The starting design is a nanobody (VHH) that lies against a mostly helical face of a NIPSNAP protein from Nocardia, with its third binding loop, CDR3, reaching a neighboring strand.

Target sequence, possibly one domain of the protein: MSAAAVSAAPVHVLDRVILPAERVESWLRAWRRDYLPGAVQRGLRAPHVWRAHHDPDSVELHISWELPGIYEFYGMRGAAAADPAVARFWAETDAIAVARERQVMAVQEEAL

Starting design: QLQLVESGGGLVQAGGSLRLSCTASGSPYVMGWFRQGPGKEREFVASILVSSGGTYYADSVKGRFTISRDNAKNTLYLQMNSLKSEDTAVYYCAADESPDYSEDFDHWGKGTRVTVSS

Folding the sequences together gives this model.
Amino acid sequence: MSAAAVSAAPVHVLDRVILPAERVESWLRAWRRDYLPGAVQRGLRAPHVWRAHHDPDSVELHISWELPGIYEFYGMRGAAAADPAVARFWAETDAIAVARERQVMAVQEEAL
Amino acid sequence: QLQLVESGGGLVQAGGSLRLSCTASGSPYVMGWFRQGPGKEREFVASILVSSGGTYYADSVKGRFTISRDNAKNTLYLQMNSLKSEDTAVYYCAADESPDYSEDFDHWGKGTRVTVSS
Repeated sequence: MSAAAVSAAPVHVLDRVILPAERVESWLRAWRRDYLPGAVQRGLRAPHVWRAHHDPDSVELHISWELPGIYEFYGMRGAAAADPAVARFWAETDAIAVARERQVMAVQEEAL
Repeated sequence: QLQLVESGGGLVQAGGSLRLSCTASGSPYVMGWFRQGPGKEREFVASILVSSGGTYYADSVKGRFTISRDNAKNTLYLQMNSLKSEDTAVYYCAADESPDYSEDFDHWGKGTRVTVSS
């Protein structure tokens, strides 16, 4: 598989955010207001938000996105790194989150 | 600690060309160029994945700017052609040393000034 073929493969981005249970609704409002519109403008597409199994005190959110390829991901990341509203949003998140991480993935195999 | 040193900035007439350099003290995974014009927010210009050589450009510079890297010298380049007055900015080199999917770069240079006169 050539490097060009790999770069053309769609990527999926997964944000995992673990929050105190009482902060989840307010965080999601801030995410929709302060992060989501800019994220779409920068090329993050098709957002889906899931809640993973949780304990009584915390909730693990999974937020998935799509991009056309890995180079588009780094272009989006470059635009985000230049926007102080993005840095502010993640700093506010880190002030209350138990943990967060982002993964970038491509389809390895479709088993269905 | 990874250190990034930019050079090559200066005064150039519109339509002209200039080549910026950034020497890294370590082994970056991804490197990029950013710029900040007078009174403006910092903006992304171009990036390169070191291992694959894959590149990405902001729309405003596509076709005019070329990012490249000399692996032997651990040096990043930005060739800027067909320069316009709106390209006037301080240009910054940025890098990460490992795969990092966050929306920020770990290391930044101090910048080199480019002024495009009409």

All structures and binding outcomes here are computer predictions, with nothing measured. Residues are numbered sequentially along each chain, not by an antibody scheme.

The binder's Val30, Phe34, Phe44, Leu49 and Tyr56 cover the target from Ile70 to Ala82. CDR3 surrounds target Arg77, with a salt bridge from Asp96 and hydrogen bonds from the backbone of Asp100, Ser102 and Asp104. In the same loop, Tyr101 and Glu103 extend toward the strand carrying target Arg102. This design is the first incumbent, the running best on which each new design is built and against which it is judged.

## Design 1: Y101E

Glutamate replaces binder Tyr101, which rests against target Phe73, Arg102, Gln103 and Val104. Predicted affinity falls sharply, and no reliable bound structure emerges. The ring probably covers nonpolar surface that a carboxylate suits poorly, even with an arginine nearby.

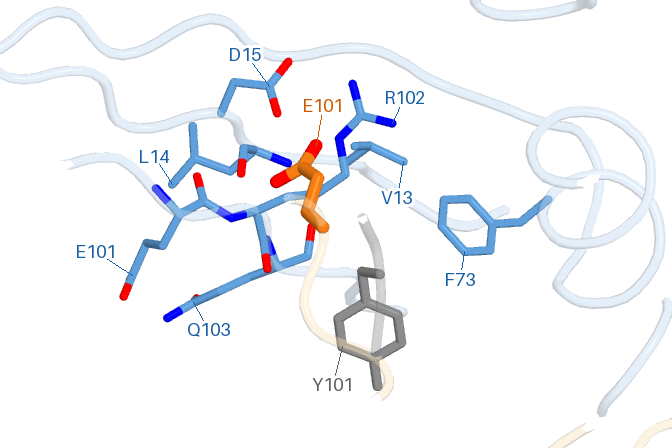
Y101E laid onto the incumbent's pose, with the old side chain gray, the new one orange, and target residues including Phe73, Arg102 and Gln103 blue. The close-ups each come from a single predicted structure, whose polar contacts are dashed; the text goes by what most predictions agree on, which may be fewer bonds.

## Design 2: L49I+S102G

Binder Leu49 touches target Ile70, Tyr71 and Tyr74, while binder Ser102 bonds through its backbone to target Arg77. With isoleucine and glycine in their places, the design ranks worse and its placement is uncertain. Isoleucine may fit the patch less well, or glycine may loosen the loop, but the two effects cannot be separated.

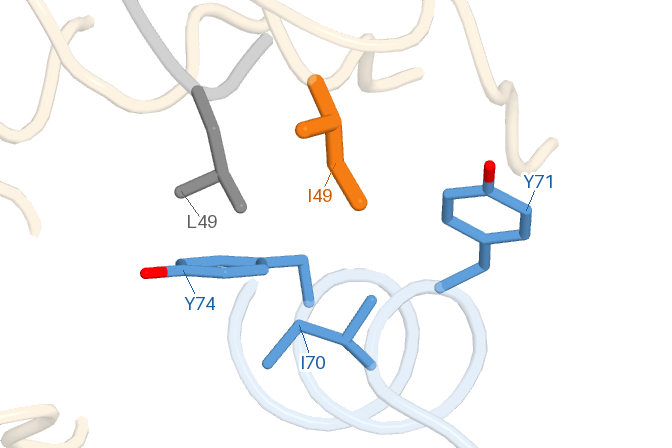
The L49I change beside target Ile70, Tyr71 and Tyr74.

## Design 3: G54M

A long side chain is added at binder Gly54, which only grazes target Tyr71. The calculation strongly disfavors the change and settles on no clear binding mode. So slight a contact does not explain the result; the second binding loop may need glycine's backbone freedom or lack room for methionine.

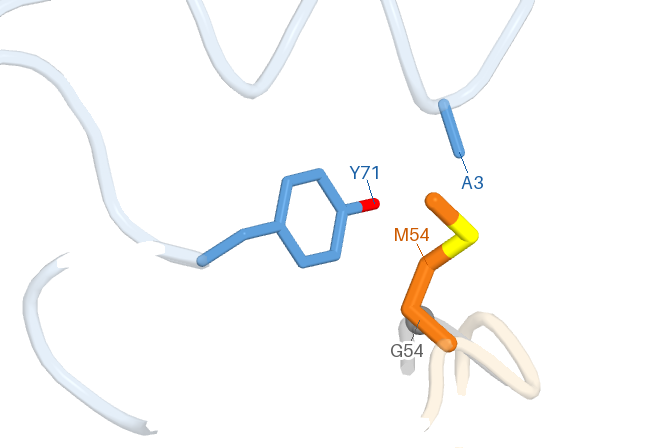
G54M with target Ala3 and Tyr71.

## Design 4: D100F

Binder Asp100, whose backbone hydrogen-bonds to target Arg77, becomes phenylalanine. This is predicted to impair binding severely. No trustworthy contacts are available, but a bulky ring could disturb the loop shape that presents the backbone to the arginine.

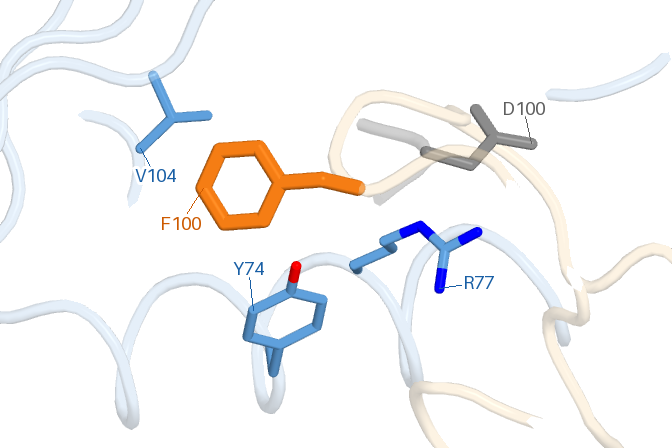
D100F overlaid on the incumbent's pose, near target Tyr74, Arg77 and Val104.

## Design 5: V30I+S47T

Both binder positions face target Tyr74, Val30 in full contact and Ser47 only marginally, and each change adds one carbon. Predicted affinity falls, and the complex is not modelled with confidence. Crowding around the tyrosine is plausible, though either change could be responsible.

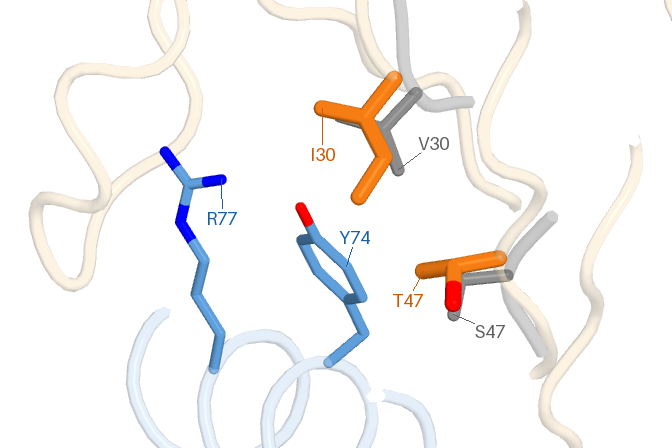
V30I+S47T with target Tyr74 and Arg77.

## Design 6: G54S+Y101S

Serine replaces both binder Gly54, at the fringe of target Tyr71, and binder Tyr101, which covers target Phe73 and the strand from Arg102 to Val104. The design ranks far worse, with no dependable pose. Losing the ring and losing the glycine are both credible causes, since each position also fares badly when changed alone to another residue.

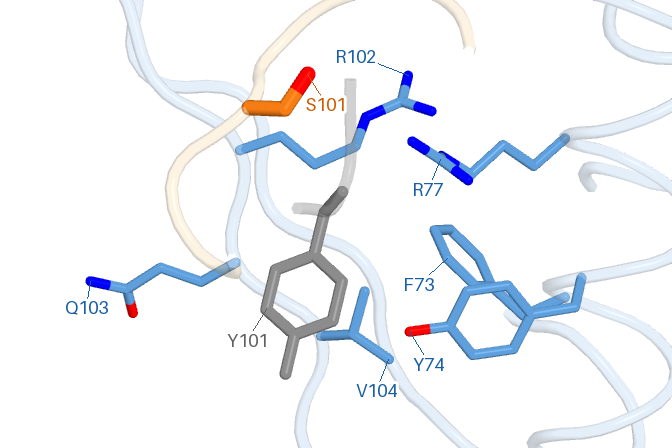
Y101S placed on the incumbent's pose, among target residues including Phe73, Arg102, Gln103 and Val104.

## Design 7: L49V

Valine shortens binder Leu49 where it meets target Ile70, Tyr71 and Tyr74. Predicted affinity falls steeply, and the model cannot place the binder reliably. Hydrophobic character alone seems insufficient: valine branches next to the backbone and probably lacks the reach to fill this patch.

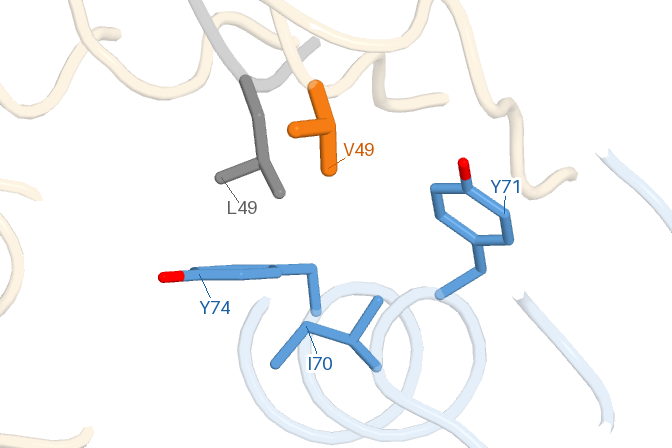
L49V facing target Ile70, Tyr71 and Tyr74.

## Design 8: E103S

Binder Glu103 becomes serine. The glutamate hydrogen-bonds to target Tyr35 and Trp90, forms a salt bridge with target Arg102, and lies against target Ala80 and Val86. The change is heavily disfavored by the calculation, leaving the bound arrangement unresolved. Serine is presumably too short to reach those hydrogen-bond donors, and it has no charge to pair with the arginine.

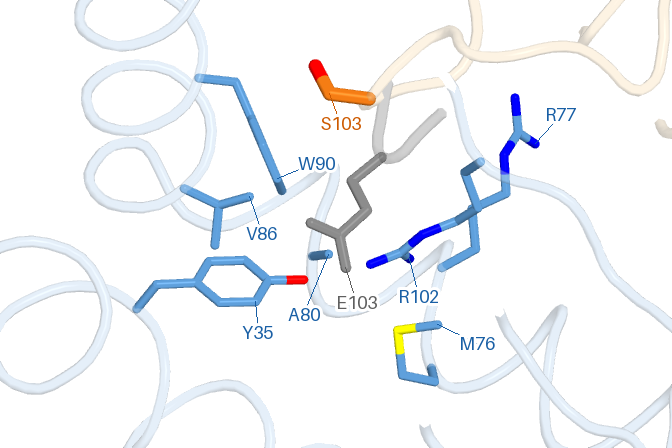
E103S laid onto the incumbent's pose, with target Tyr35, Ala80, Val86, Trp90 and Arg102.

## Design 9: Y56D+E103W

Aspartate replaces binder Tyr56, which contacts target Tyr71, Glu72 and Gly75, and tryptophan replaces binder Glu103, the partner of target Tyr35, Trp90 and Arg102. Together they are predicted to impair binding greatly, and no convincing complex results. Losing the glutamate's polar network could be enough, although a new negative charge near target Glu72 may contribute.

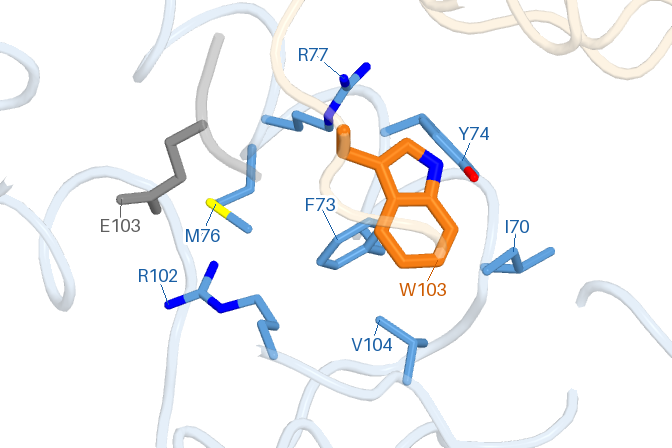
E103W overlaid on the incumbent's pose, near target Phe73, Met76, Arg77 and Arg102.

## Design 10: L49P

Proline takes the place of binder Leu49 against target Ile70, Tyr71 and Tyr74. This design ranks far worse, so the starting design remains the incumbent. The new contacts are uncertain, but proline gives up both leucine's reach and a backbone NH, and may distort the start of the second binding loop.

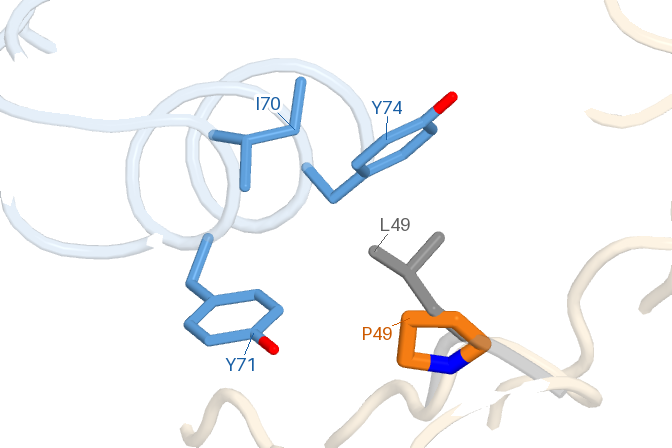
L49P set on the incumbent's pose, beside target Ile70, Tyr71 and Tyr74.

## Design 11: D100N

Binder Asp100, which holds target Arg77 through its backbone, becomes the corresponding neutral amide. Predicted affinity rises, and D100N is carried forward in the new incumbent.

Asn100 keeps the hydrogen bond and also rests against the arginine, while binder Phe44 gains contact with target Ala79. The aspartate makes no salt bridge to the target, so removing its charge may ease repulsion within an acidic loop, or lower the cost of shedding water, while preserving shape.

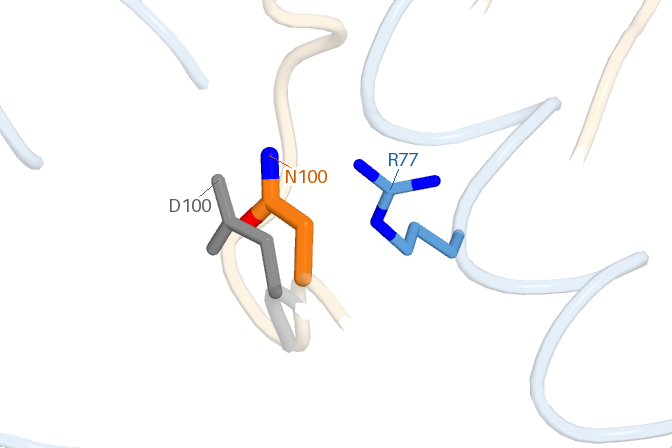
D100N next to target Arg77.

## Design 12: Y56I

Isoleucine replaces binder Tyr56, which in the incumbent lies against target Glu72 and Gly75. The calculation favors this design, and it becomes the incumbent, carrying D100N+Y56I.

Ile56 contacts target Tyr71 and Tyr74 instead, and binder Arg42 regains a hydrogen bond to the backbone of target Ala81. Binder Phe44 loses target Ala79, binder Tyr101 loses target Gln103, and a hydrogen bond from binder Ser52 to target Tyr71 disappears. A compact aliphatic group probably fits the two tyrosine rings well enough to outweigh these losses.

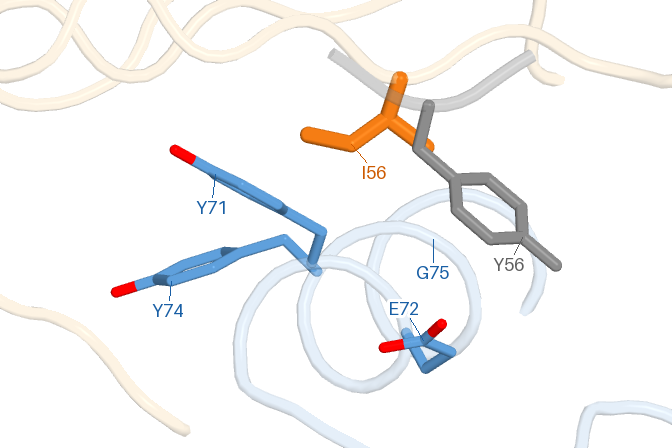
Y56I with target Tyr71, Glu72, Tyr74 and Gly75.

## Design 13: E103Y

Tyrosine replaces binder Glu103, still bonded to target Tyr35, Trp90 and Arg102. There is a large fall in predicted affinity, and the binder has no well-defined position. Tyrosine can hydrogen-bond, but it is neutral and bulky. As with serine and tryptophan, the likely problem is the missing carboxylate.

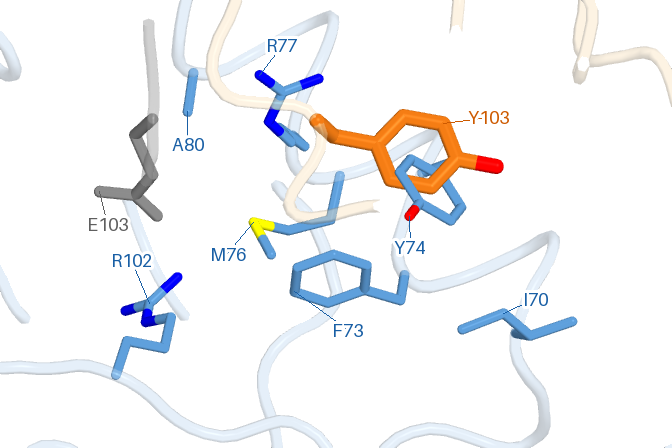
E103Y laid onto the incumbent's pose, near target Phe73, Met76, Arg77, Ala80 and Arg102.

## Design 14: P28T+D104Q

Binder Pro28, which has no persistent target contact, becomes threonine, and binder Asp104, whose backbone bonds to target Arg77, becomes glutamine. The pair is predicted to improve binding, and both changes join D100N+Y56I in the incumbent.

Gln104 retains the backbone bond and reaches target Ala87, while Thr28 still makes no lasting contact. The added reach and a less acidic CDR3 offer one explanation, but threonine could act indirectly through the first binding loop, so neither change can take the credit alone.

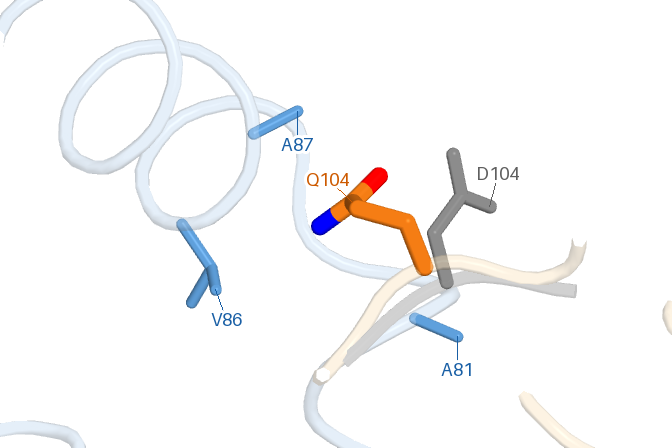
The D104Q change with target Ala81, Val86 and Ala87.

## Design 15: I56V

Valine trims one carbon from binder Ile56, which sits against target Tyr71 and Tyr74. Predicted affinity is essentially unchanged, and the incumbent keeps isoleucine. Val56 touches the same tyrosines, suggesting that the extra carbon adds little here.

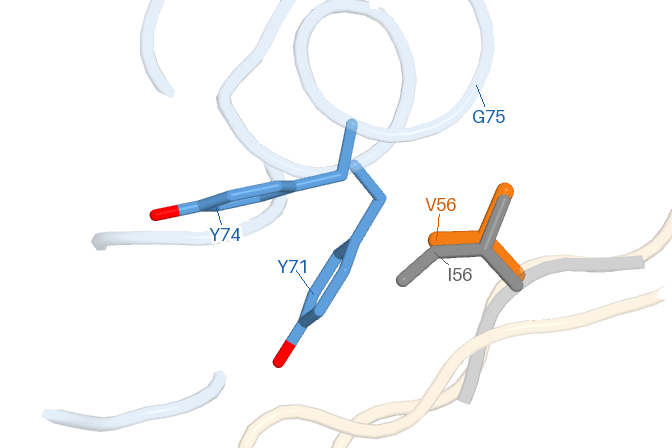
I56V beside target Tyr71, Tyr74 and Gly75.

## Design 16: N100Y

Binder Asn100, a backbone partner of target Arg77, becomes tyrosine. The design ranks far worse and yields no reliable pose. This echoes D100F and suggests that the position tolerates large rings poorly. Even where the backbone makes the bond, the side chain can influence whether the loop adopts the necessary shape.

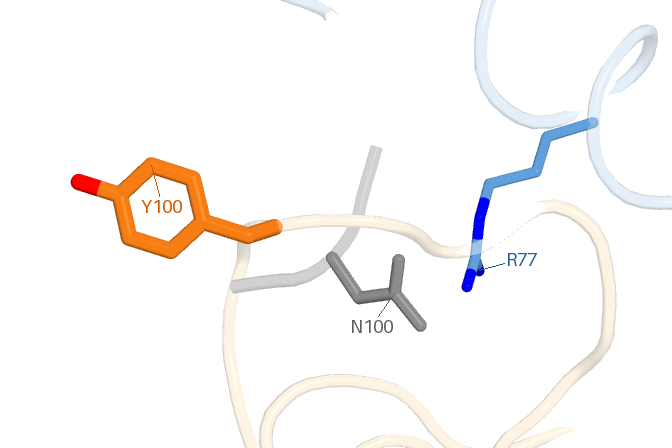
N100Y overlaid on the incumbent's pose at target Arg77.

## Design 17: F105Q

Glutamine replaces binder Phe105, which leans on target Arg77 and Ala81. The calculation strongly disfavors it, and the new contacts cannot be assigned with confidence. The ring probably shelters the alanine and the nonpolar stem of the arginine, and may also support CDR3, roles a polar amide would fill poorly.

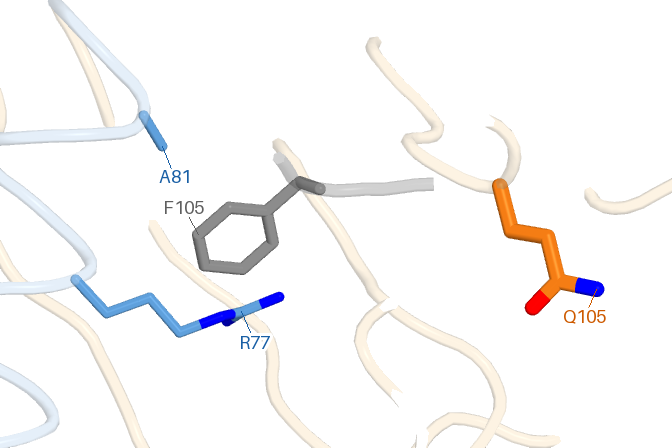
F105Q placed on the incumbent's pose, with target Arg77 and Ala81.

## Design 18: S102Q+F105V

Binder Ser102, bonded through its backbone to target Arg77, becomes glutamine, while binder Phe105, against target Arg77 and Ala81, becomes valine. The design ranks about level with the incumbent, and neither change is kept.

Gln102 preserves the backbone bond and adds a hydrogen bond to target Arg100. Val105 only brushes the ring's former partners, and binder Gln104 loses target Ala87. The new bond may offset the weaker packing, or nonpolar valine may simply be better tolerated than glutamine at position 105.

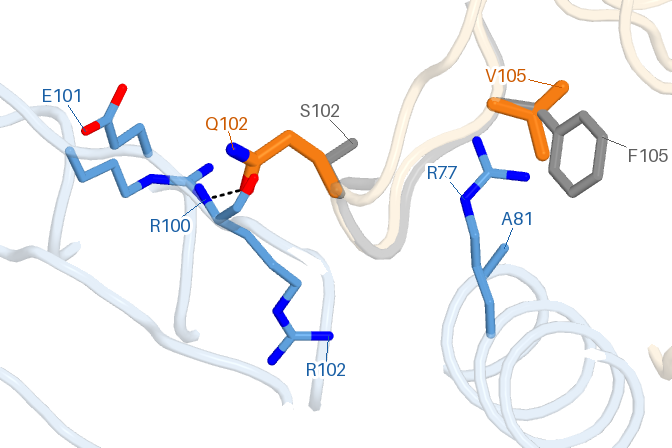
S102Q+F105V with target Arg77, Ala81, Arg100, Glu101 and Arg102.

## The top-ranked design

Design 14, carrying P28T+Y56I+D100N+D104Q, is the best of the series. It ranks far better than the starting design, and its interface is predicted with confidence.

Final sequence: QLQLVESGGGLVQAGGSLRLSCTASGSTYVMGWFRQGPGKEREFVASILVSSGGTIYADSVKGRFTISRDNAKNTLYLQMNSLKSEDTAVYYCAADESPNYSEQFDHWGKGTRVTVSS

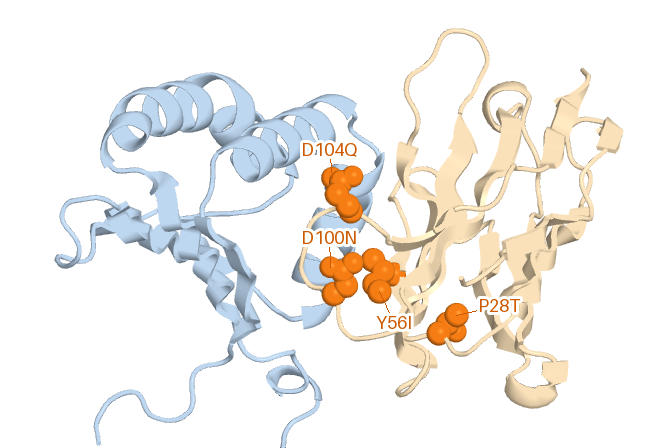
The whole final complex, with the target pale blue, the binder pale orange, and side chains that differ from the start as orange spheres.

## What this target wants

The predictions favor a CDR3 that encloses target Arg77, using a salt bridge from binder Asp96 and backbone bonds from positions 100, 102 and 104. Beside these, they favor an aromatic residue at binder position 101, over target Phe73, Arg102 and Val104, and glutamate at binder position 103, linking target Tyr35, Trp90 and Arg102. Negative charge appears most useful where it has such specific partners. Neutral asparagine is preferred at binder position 100, and glutamine suits 104, though it is only tested together with P28T. Position 105 appears to need a nonpolar group: phenylalanine, or valine when accompanied by S102Q.

Along the helix, the predictions favor aliphatic side chains against target Tyr71 and Tyr74, with leucine at binder position 49 and isoleucine or valine at 56. Binder Phe34 and Phe44 cover the surface around target Gly78, although they, like Asp96, are never varied.

The binder changes to avoid, on these calculations, are replacing Glu103, removing the ring at 101, shortening Leu49, placing aromatic bulk at 100, putting a large side chain at Gly54, and making 105 polar.